Designing an antibody Fv against a Flavobacterium histidine kinase

A lysine on a loop, flanked by helices, marks this site on a Flavobacterium histidine kinase. The binder is an antibody Fv with a heavy chain (HC) and a light chain (LC), each numbered sequentially. All structures and outcomes here come from computation, not measurement.

Target sequence: MTNLTIFYTDDDEDDLSFFEDAVESLPEKIQLKTYNGGDKLLVAIYNPPPTPHVVFLDLNMPGKNGFDVLTELRNSEKKDIPVIIFSTSNEPGIIEKCRLLGANLFITKPVLMKDIVKSIEHALRINWKEFVPDTKNFVYKS

Starting design: VH: QVQLQESGAEVMKPGASVKISCKATGYSILLHSMEWMKQRPGGGLEYIGEIDPFDGKTYYNEKFKGKATFTADTSSNTAYMQLSSLTSEDSAVYYCARSGYSFRYWGQGTTLTVSS VL: DIELTQSPATLSVTPGDSVSLSCRASQSIDGFLHWYQQKSHEPPRLLIKYAKTRESGIPSRFSGSGSGTDFTLSINSVETEDFGMYFCGQNSGLQRTFGGGTKLEIK

A model of the two together, with the target as the first chain:
């Protein structure tokens, strides 16, 4: 495999840039695609190539939010794409809703670059074909 | 399998109020907002607004503020729309639909007839 | 608000004909347009999402194209069950708007 492909969707340009910097610092050869809206992510997923190995998805977007993106994906022919929620939210009710809607992992956005890098490295080590989210393994803390 | 079942057709007098129900089966309404649309005979669809039963937040299209009121009962998995101060212009078919980037699941429609 | 204008209002055809229905947005909506079919006394049915992606179970004779402001729904070789109303719709933030519809009727 020459490239792992990550899609990341967030309406905050600073968060997009920060994540890009984190990916560039990794030794792995990663193709990163960023989208500043859920509609743009969905159009990209419906029009491969590329196809993401994993999607990082922010919840807090204006209009239709990350819950709506997750719902659409899980009701589509692309329902098996791994989705990581990458959000500043940490409320237990929000986390549980993401799990019930079919997200694979929940990561509270770290403040520091080193912790963002650790979060991406963790995601890259997961064998998504064998990973079954439950209440014990759903939340990653860096 | 997701289904949305609306309450039956209503014939009402001008000035009355009516409450239309939309019962969801196959999922919990805590997980998805419910949206409401109006369709007059031979006409297009108008968006009325939505309710998120998770936190009770509502949004109303400006045209329907003061006309429509949304509620939800999570214990019965049912969303409601109340229409007040009915006039003949409120005669239409009303649909609930599960929220999303597109509308995949719709109720069967509730026909409201306001006499005169 | 974003306005959607559909044309023609009515399209009379014979089964087997191929047809195109138009939807024009008042401002660019990229590819974020959806198409619905509505038969008499039924709720709308989602046909095409994001301008060109068929919903599961929709026959391949239905296809969509366009981006920006101009969108087309094409039906290749119309069948008798295809007669009815067709609406385009879009979601921009909290807004939802629908076109006025095109009635596809038998000639």
């Amino acid at each position: 495999m020459t490239n792992l492909t990550i899609f990341y969707t967030d309406d905050d340009e600073d968060d997009l840039s920060f994540f890009e910097d984190a990916v560039e610092s990794l030794p792995e050869k990663i193709q990163l695609k960023t989208y500043n809206g859920g509609d743009k992510l969905l159009v990209a997923i419906y029009n491969p190539p590329p196809t993401p190995h994993v999607v990082f998805l922010d919840l807090n977007m204006p209009g239709k939010n990350g819950f709506d993106v997750l719902t659409e994906l899980r009701n589509s022919e692309k329902k098996d794409i791994p989705v990581i929620i990458f959000s500043t939210s940490n409320e237990p009710g929000i986390i549980e809703k993401c799990r019930l809607l079919g997200a694979n992992l929940f990561i509270t956005k770290p403040v520091l670059m080193k912790d963002i890098v650790k979060s991406i490295e963790h995601a890259l080590r997961i064998n998504w074909k064998e990973f079954v989210p439950d209440t014990k393994n759903f939340v990653y803390k860096s | 399998q997701v289904q949305l079942q609306e309450s039956g057709a209503e014939v009402m007098k001008p000035g009355a109020s009516v409450k239309i129900s939309c019962k969801a089966t196959g999922y919990s309404i805590l997980l998805h907002s419910m949206e409401w649309m109006k369709q007059r005979p031979g006409g297009g669809l108008e968006y009325i607004g939505e309710i998120d039963p998770f936190d009770g937040k509502t949004y109303y299209n400006e045209k329907f503020k003061g006309k429509a009121t949304f509620t939800a009962d999570t214990s019965s998995n049912t969303a409601y729309m109340q229409l007040s101060s009915l006039t003949s212009e409120d005669s239409a078919v009303y649909y609930c639909a599960r929220s999303g980037y597109s509308f995949r699941y719709w109720g069967q429609g509730t026909t409201l007839t306001v006499s005169s | 608000d974003i306005e959607l204008t559909q044309s023609p209002a009515t399209l009379s055809v014979t089964p087997g004909d191929s047809v195109s229905l138009s939807c024009r947005a008042s401002q660019s909506i990229d590819g974020f347009l959806h198409w619905y079919q509505q038969k008499s006394h039924e709720p709308p049915r989602l046909l095409i999402k994001y301008a060109k992606t068929r919903e599961s179970g929709i026959p391949s004779r239905f296809s969509g194209s366009g981006s920006g402001t101009d969108f087309t729904l094409s039906i290749n070789s119309v069948e008798t069950e295809d007669f009815g109303m067709y609406f385009c719709g879009q979601n921009s933030g909290l807004q939802r708007t629908f076109g006025g519809g095109t009635k596809l009727e038998i000639k």

Each design is built on and compared with the reference, the best design so far.

1. Problem: Should HC S99→N be considered a gain-of-binding variant? Solution: No, it is predicted to lose heavily. In CDR-H3, S99 hydrogen-bonds to the loop lysine, target K64. With asparagine, no reliable complex emerges, perhaps because the larger amide cannot fit where the small hydroxyl does.

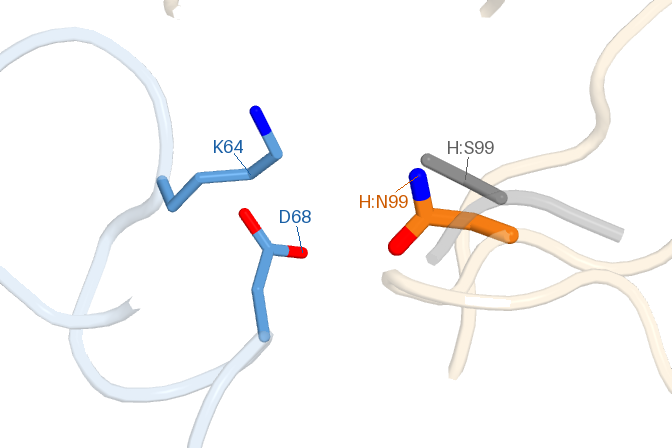
HC S99→N beside target K64 and D68, with the old side chain gray, the new one orange and target residues blue. These views use one predicted model apiece and draw its polar contacts as dashes; the text follows the consensus of the predictions, so the two can differ.

2. Problem: Is there any binding penalty from LC S92→T? Solution: Yes, a penalty is predicted. S92 in CDR-L3 has no stable target contact, and threonine only grazes target D39. Elsewhere, contacts shift, and HC R104 loses its salt bridge to target E72. The added methyl may disturb the fit.

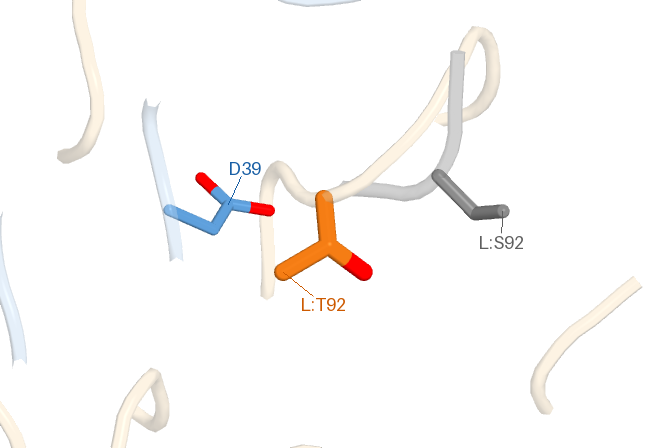
LC S92→T beside target D39.

3. Problem: What's the verdict on HC Y101→F? Solution: Neutral, with predicted binding about unchanged, so the reference stays. Either ring at this CDR-H3 position lies against target G38, D39, L42, K64, D68 and V69. Only tyrosine's hydrogen bond to the target K64 backbone disappears, suggesting that the ring matters more than its hydroxyl.

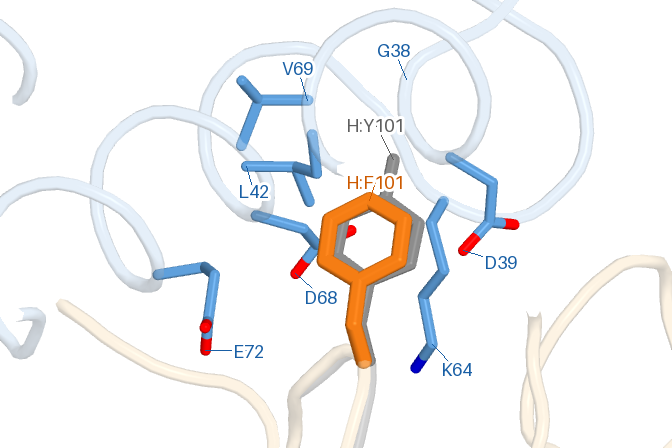
HC Y101→F among target G38, D39, L42, K64, D68, V69 and E72.

4. Problem: Is the effect of HC L30→Q on affinity enhancing, neutral or detrimental? Solution: Detrimental, as modelled. Both side chains in CDR-H1 merely brush target K97, which explains little. Farther away, HC Y101 loses its hydrogen bond and HC R104 its salt bridge, so the effect may be indirect.

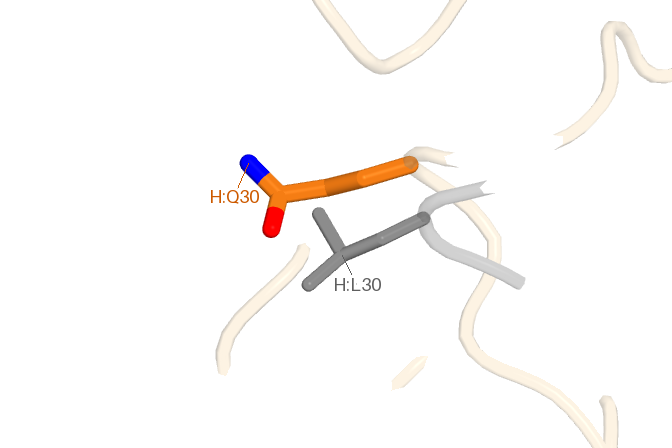
HC L30→Q, with no target residue near enough to draw.

5. Problem: Should I prioritize HC R98→K + LC K52→I when choosing binders to make? Solution: No, predicted binding falls sharply. HC R98 in CDR-H3 skims target T71 and N75, while LC K52 in CDR-L2 hydrogen-bonds to target N47. Isoleucine's side chain cannot make that bond, but the pair gives no dependable pose, and neither replacement can be singled out.

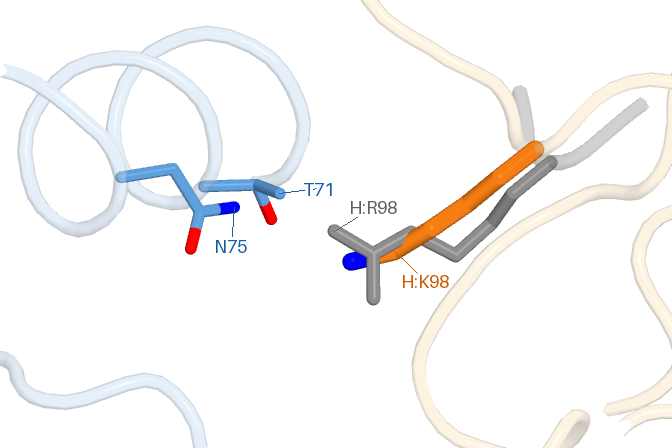
HC R98→K near target T71 and N75.

6. Problem: Tell me if HC R104→N compromises binding. Solution: Yes, the prediction is weaker binding. This CDR-H3 arginine pairs with target E72 and rests against target N75. Asparagine holds neither contact, probably because it is shorter and uncharged.

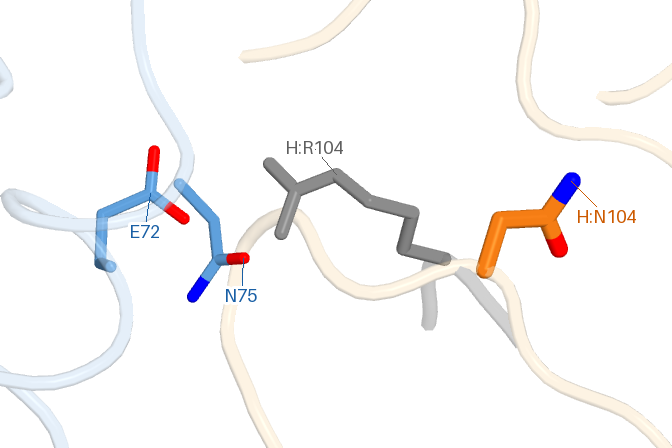
HC R104→N with target E72 and N75.

7. Problem: Does LC G93→R count as a gain-of-binding variant? Solution: No, a large loss is expected. This CDR-L3 glycine lightly touches target G63 and K64, and with arginine the complex cannot be placed with confidence. A bulky cation may crowd the target loop and repel its lysine.

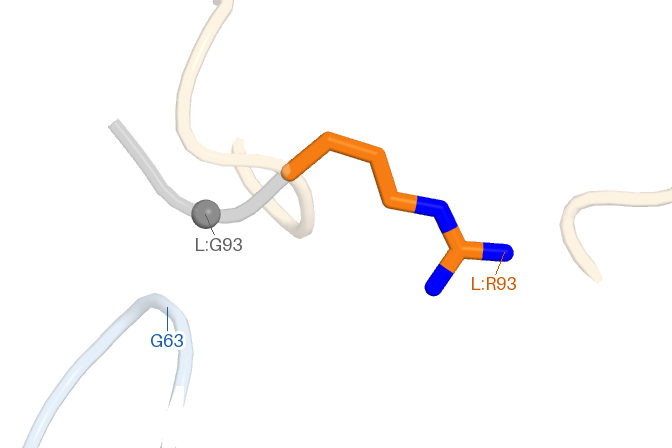
LC G93→R next to target G63.

8. Problem: Does LC T53→S + LC R96→I carry a binding penalty? Solution: Yes, in the model it does. LC T53 in CDR-L2 leans on target Y46, and LC R96 in CDR-L3 sits near the like-charged target K64. Neither new residue keeps a stable contact. Any relief from repulsion seems outweighed by lost contacts, though the two effects are not separated.

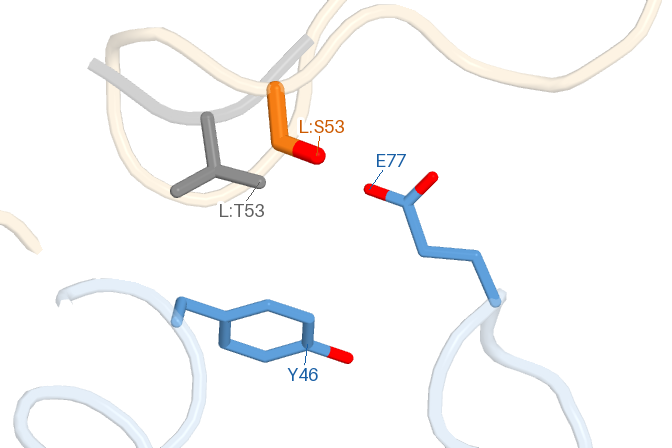
LC T53→S near target Y46 and E77.

9. Problem: What's the verdict on HC L31→N + LC Y50→K? Solution: Strongly unfavourable, with much weaker predicted binding. HC L31 in CDR-H1 meets target L100 and L101. LC Y50 in CDR-L2 covers target D39, L42, V43 and Y46 and hydrogen-bonds to that aspartate. The pair yields no trustworthy pose, plausibly because both new residues are polar and face largely hydrophobic surfaces.

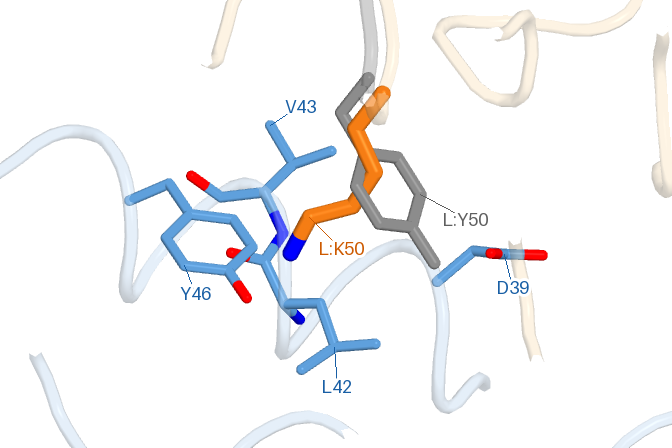
LC Y50→K, laid onto the reference pose, with target D39, L42, V43 and Y46.

10. Problem: Classify the effect of LC F32→A on affinity. Solution: Enhancing, by prediction, and this becomes the reference. The CDR-L1 phenylalanine contacts target D39, K40 and V43, whereas alanine retains only D39. However, LC S92 now hydrogen-bonds to target D39, and LC R96 settles against target K64. Removing the ring may let CDR-L3 approach more closely.

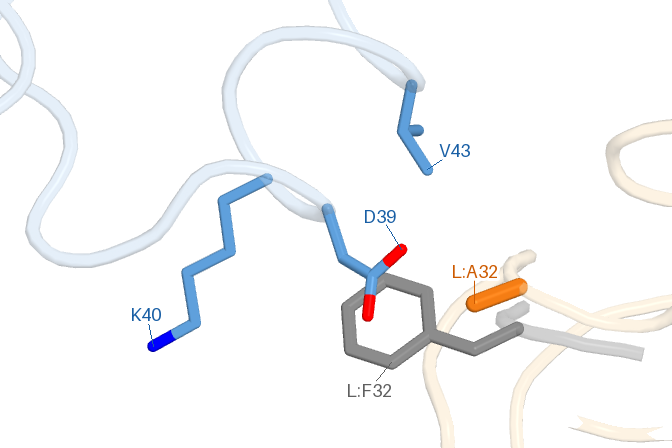
LC F32→A facing target D39, K40 and V43.

11. Problem: Does HC E35→Q + HC F54→Y deserve priority? Solution: No, expected binding drops steeply. HC E35 in CDR-H1 forms a salt bridge with target K64, and HC F54 in CDR-H2 lies on target G93, I94 and K97. No convincing complex remains. The lost charge, the added hydroxyl or both could be responsible.

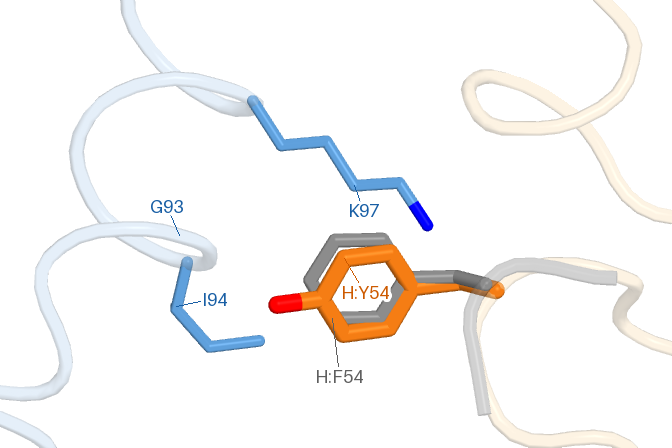
HC F54→Y against target G93, I94 and K97.

12. Problem: Tell me whether HC D55→Y compromises binding. Solution: It doesn't; it is predicted to strengthen it, and becomes the reference. The CDR-H2 aspartate has no lasting contact, while tyrosine reaches target F67, a natural partner for an aromatic ring. The HC L30 backbone also gains a hydrogen bond to target K97, although HC R104 loses one to the target N75 backbone.

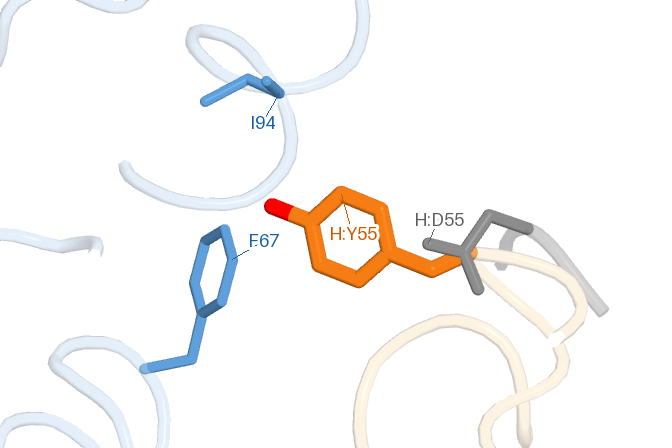
HC D55→Y near target F67 and I94.

13. Problem: Should HC Y55→W + HC Y101→F be considered a gain-of-binding variant? Solution: No, it loses predicted binding. HC W55 keeps target F67 and adds target I94, while HC F101 preserves the ring contacts without the hydrogen bond. Since HC Y101→F alone is neutral in design 3, suspicion falls on tryptophan's bulk, though the contacts show no clear cause.

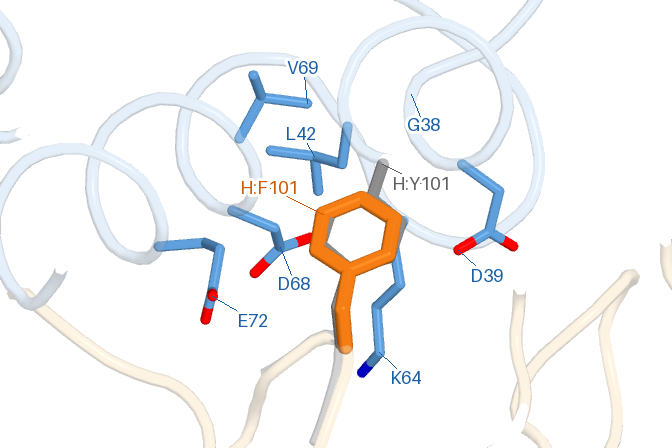
HC Y101→F amid target D39, L42, K64, D68 and V69.

14. Problem: Is there any binding penalty from HC Y101→W + LC L94→F? Solution: Yes, a large one is computed. HC Y101 fills the space between target L42, K64 and their neighbours, while LC L94 in CDR-L3 just reaches target G63. With both enlarged, the pose becomes uncertain. Crowding at either position could explain it.

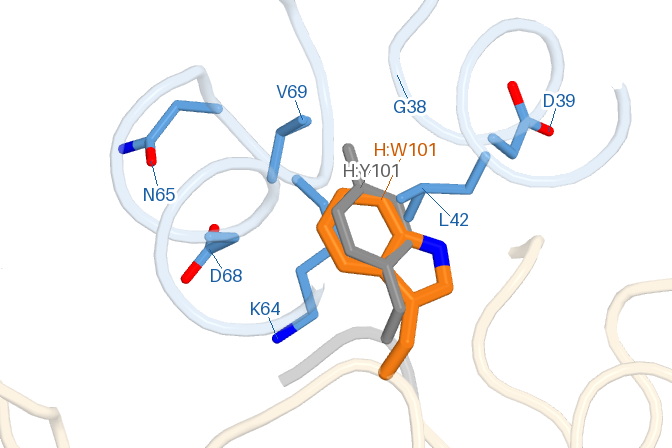
HC Y101→W among target G38, D39, L42, K64, N65, D68 and V69.

15. Problem: What's the verdict on HC Y101→F + LC T53→V? Solution: Favourable: predicted binding improves, and both enter the reference. HC F101 again keeps the ring contacts without the hydrogen bond. LC V53 stays on target Y46, with a methyl replacing threonine's hydroxyl. HC R104 trades its target E72 salt bridge for a hydrogen bond to the target N75 backbone, and LC K52 regains its bond to target N47. Design 3 hints that valine helps, but it is never tested alone.

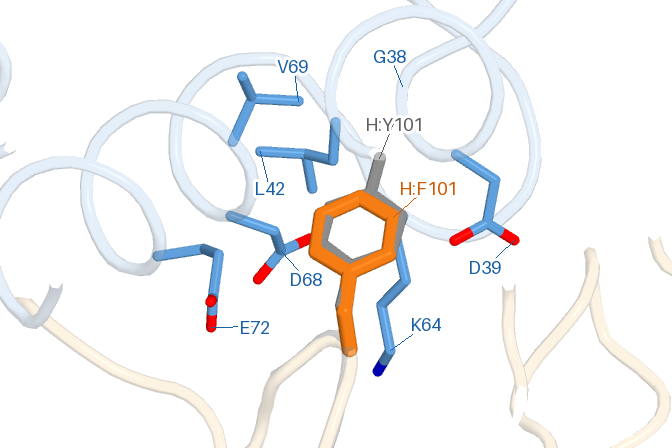
HC Y101→F surrounded by target G38, D39, L42, K64, D68, V69 and E72.

16. Problem: Is HC F54→I enhancing, neutral or detrimental for affinity? Solution: Strongly detrimental, as modelled. Phenylalanine spans target G93, I94 and K97, but isoleucine scarcely reaches K97. HC Y55 slips from target F67 to I94, and HC L30 loses its backbone hydrogen bond. The flat ring seems to supply a fit that hydrophobicity alone does not.

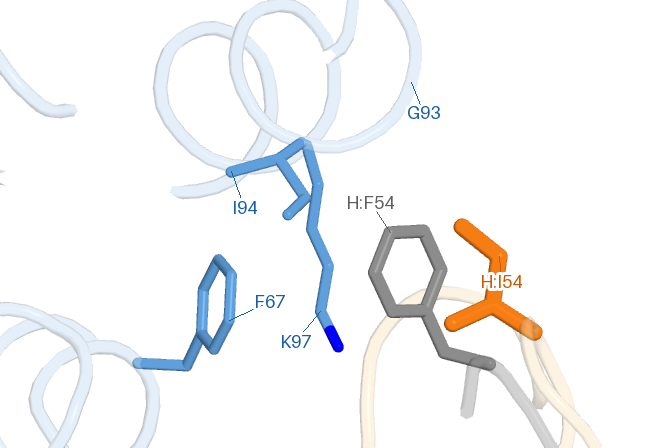
HC F54→I with target F67, G93, I94 and K97.

The best design overall is design 15, carrying HC D55→Y + HC Y101→F + LC F32→A + LC T53→V. It is predicted to bind far better than the start, with a confidently modelled interface.

Final design: VH: QVQLQESGAEVMKPGASVKISCKATGYSILLHSMEWMKQRPGGGLEYIGEIDPFYGKTYYNEKFKGKATFTADTSSNTAYMQLSSLTSEDSAVYYCARSGFSFRYWGQGTTLTVSS VL: DIELTQSPATLSVTPGDSVSLSCRASQSIDGALHWYQQKSHEPPRLLIKYAKVRESGIPSRFSGSGSGTDFTLSINSVETEDFGMYFCGQNSGLQRTFGGGTKLEIK

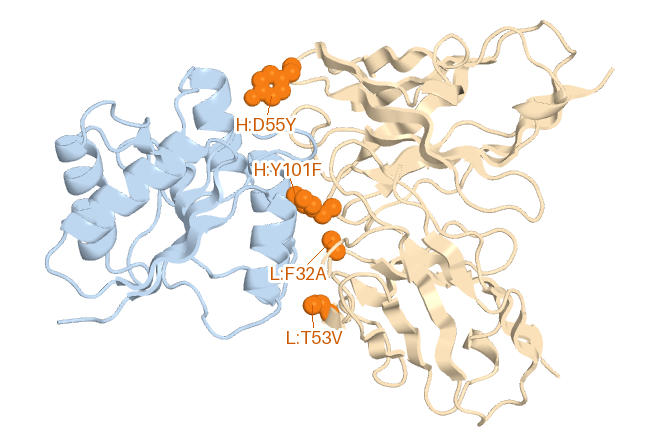
The final complex, with the target pale blue, the binder pale orange and side chains that differ from the start as orange spheres.

The predictions favor a binder that surrounds target K64 with the acids HC E35 and E50 and the small hydroxyl of HC S99. Aromatic rings carry much of the remaining interface: phenylalanine or tyrosine at HC 101 by target L42 and V69, phenylalanine at HC 54 on target G93, I94 and K97, tyrosine at HC 55 on target F67, and tyrosine at LC 50 across target L42, V43 and Y46. HC L31 and LC V53 add nonpolar contact with target L100 and Y46, respectively.

Near target D39, the predictions favor small residues, alanine at LC 32 and serine at LC 92. They also favor keeping HC R104 by target N75, HC L30 and LC G93. Avoid enlarging HC S99 or LC G93, shortening HC R104, or swapping the HC F54 ring for isoleucine. Tryptophan at HC 55 or 101 and polar replacements at HC 31 or LC 50 also look unpromising, though that evidence comes only from paired replacements.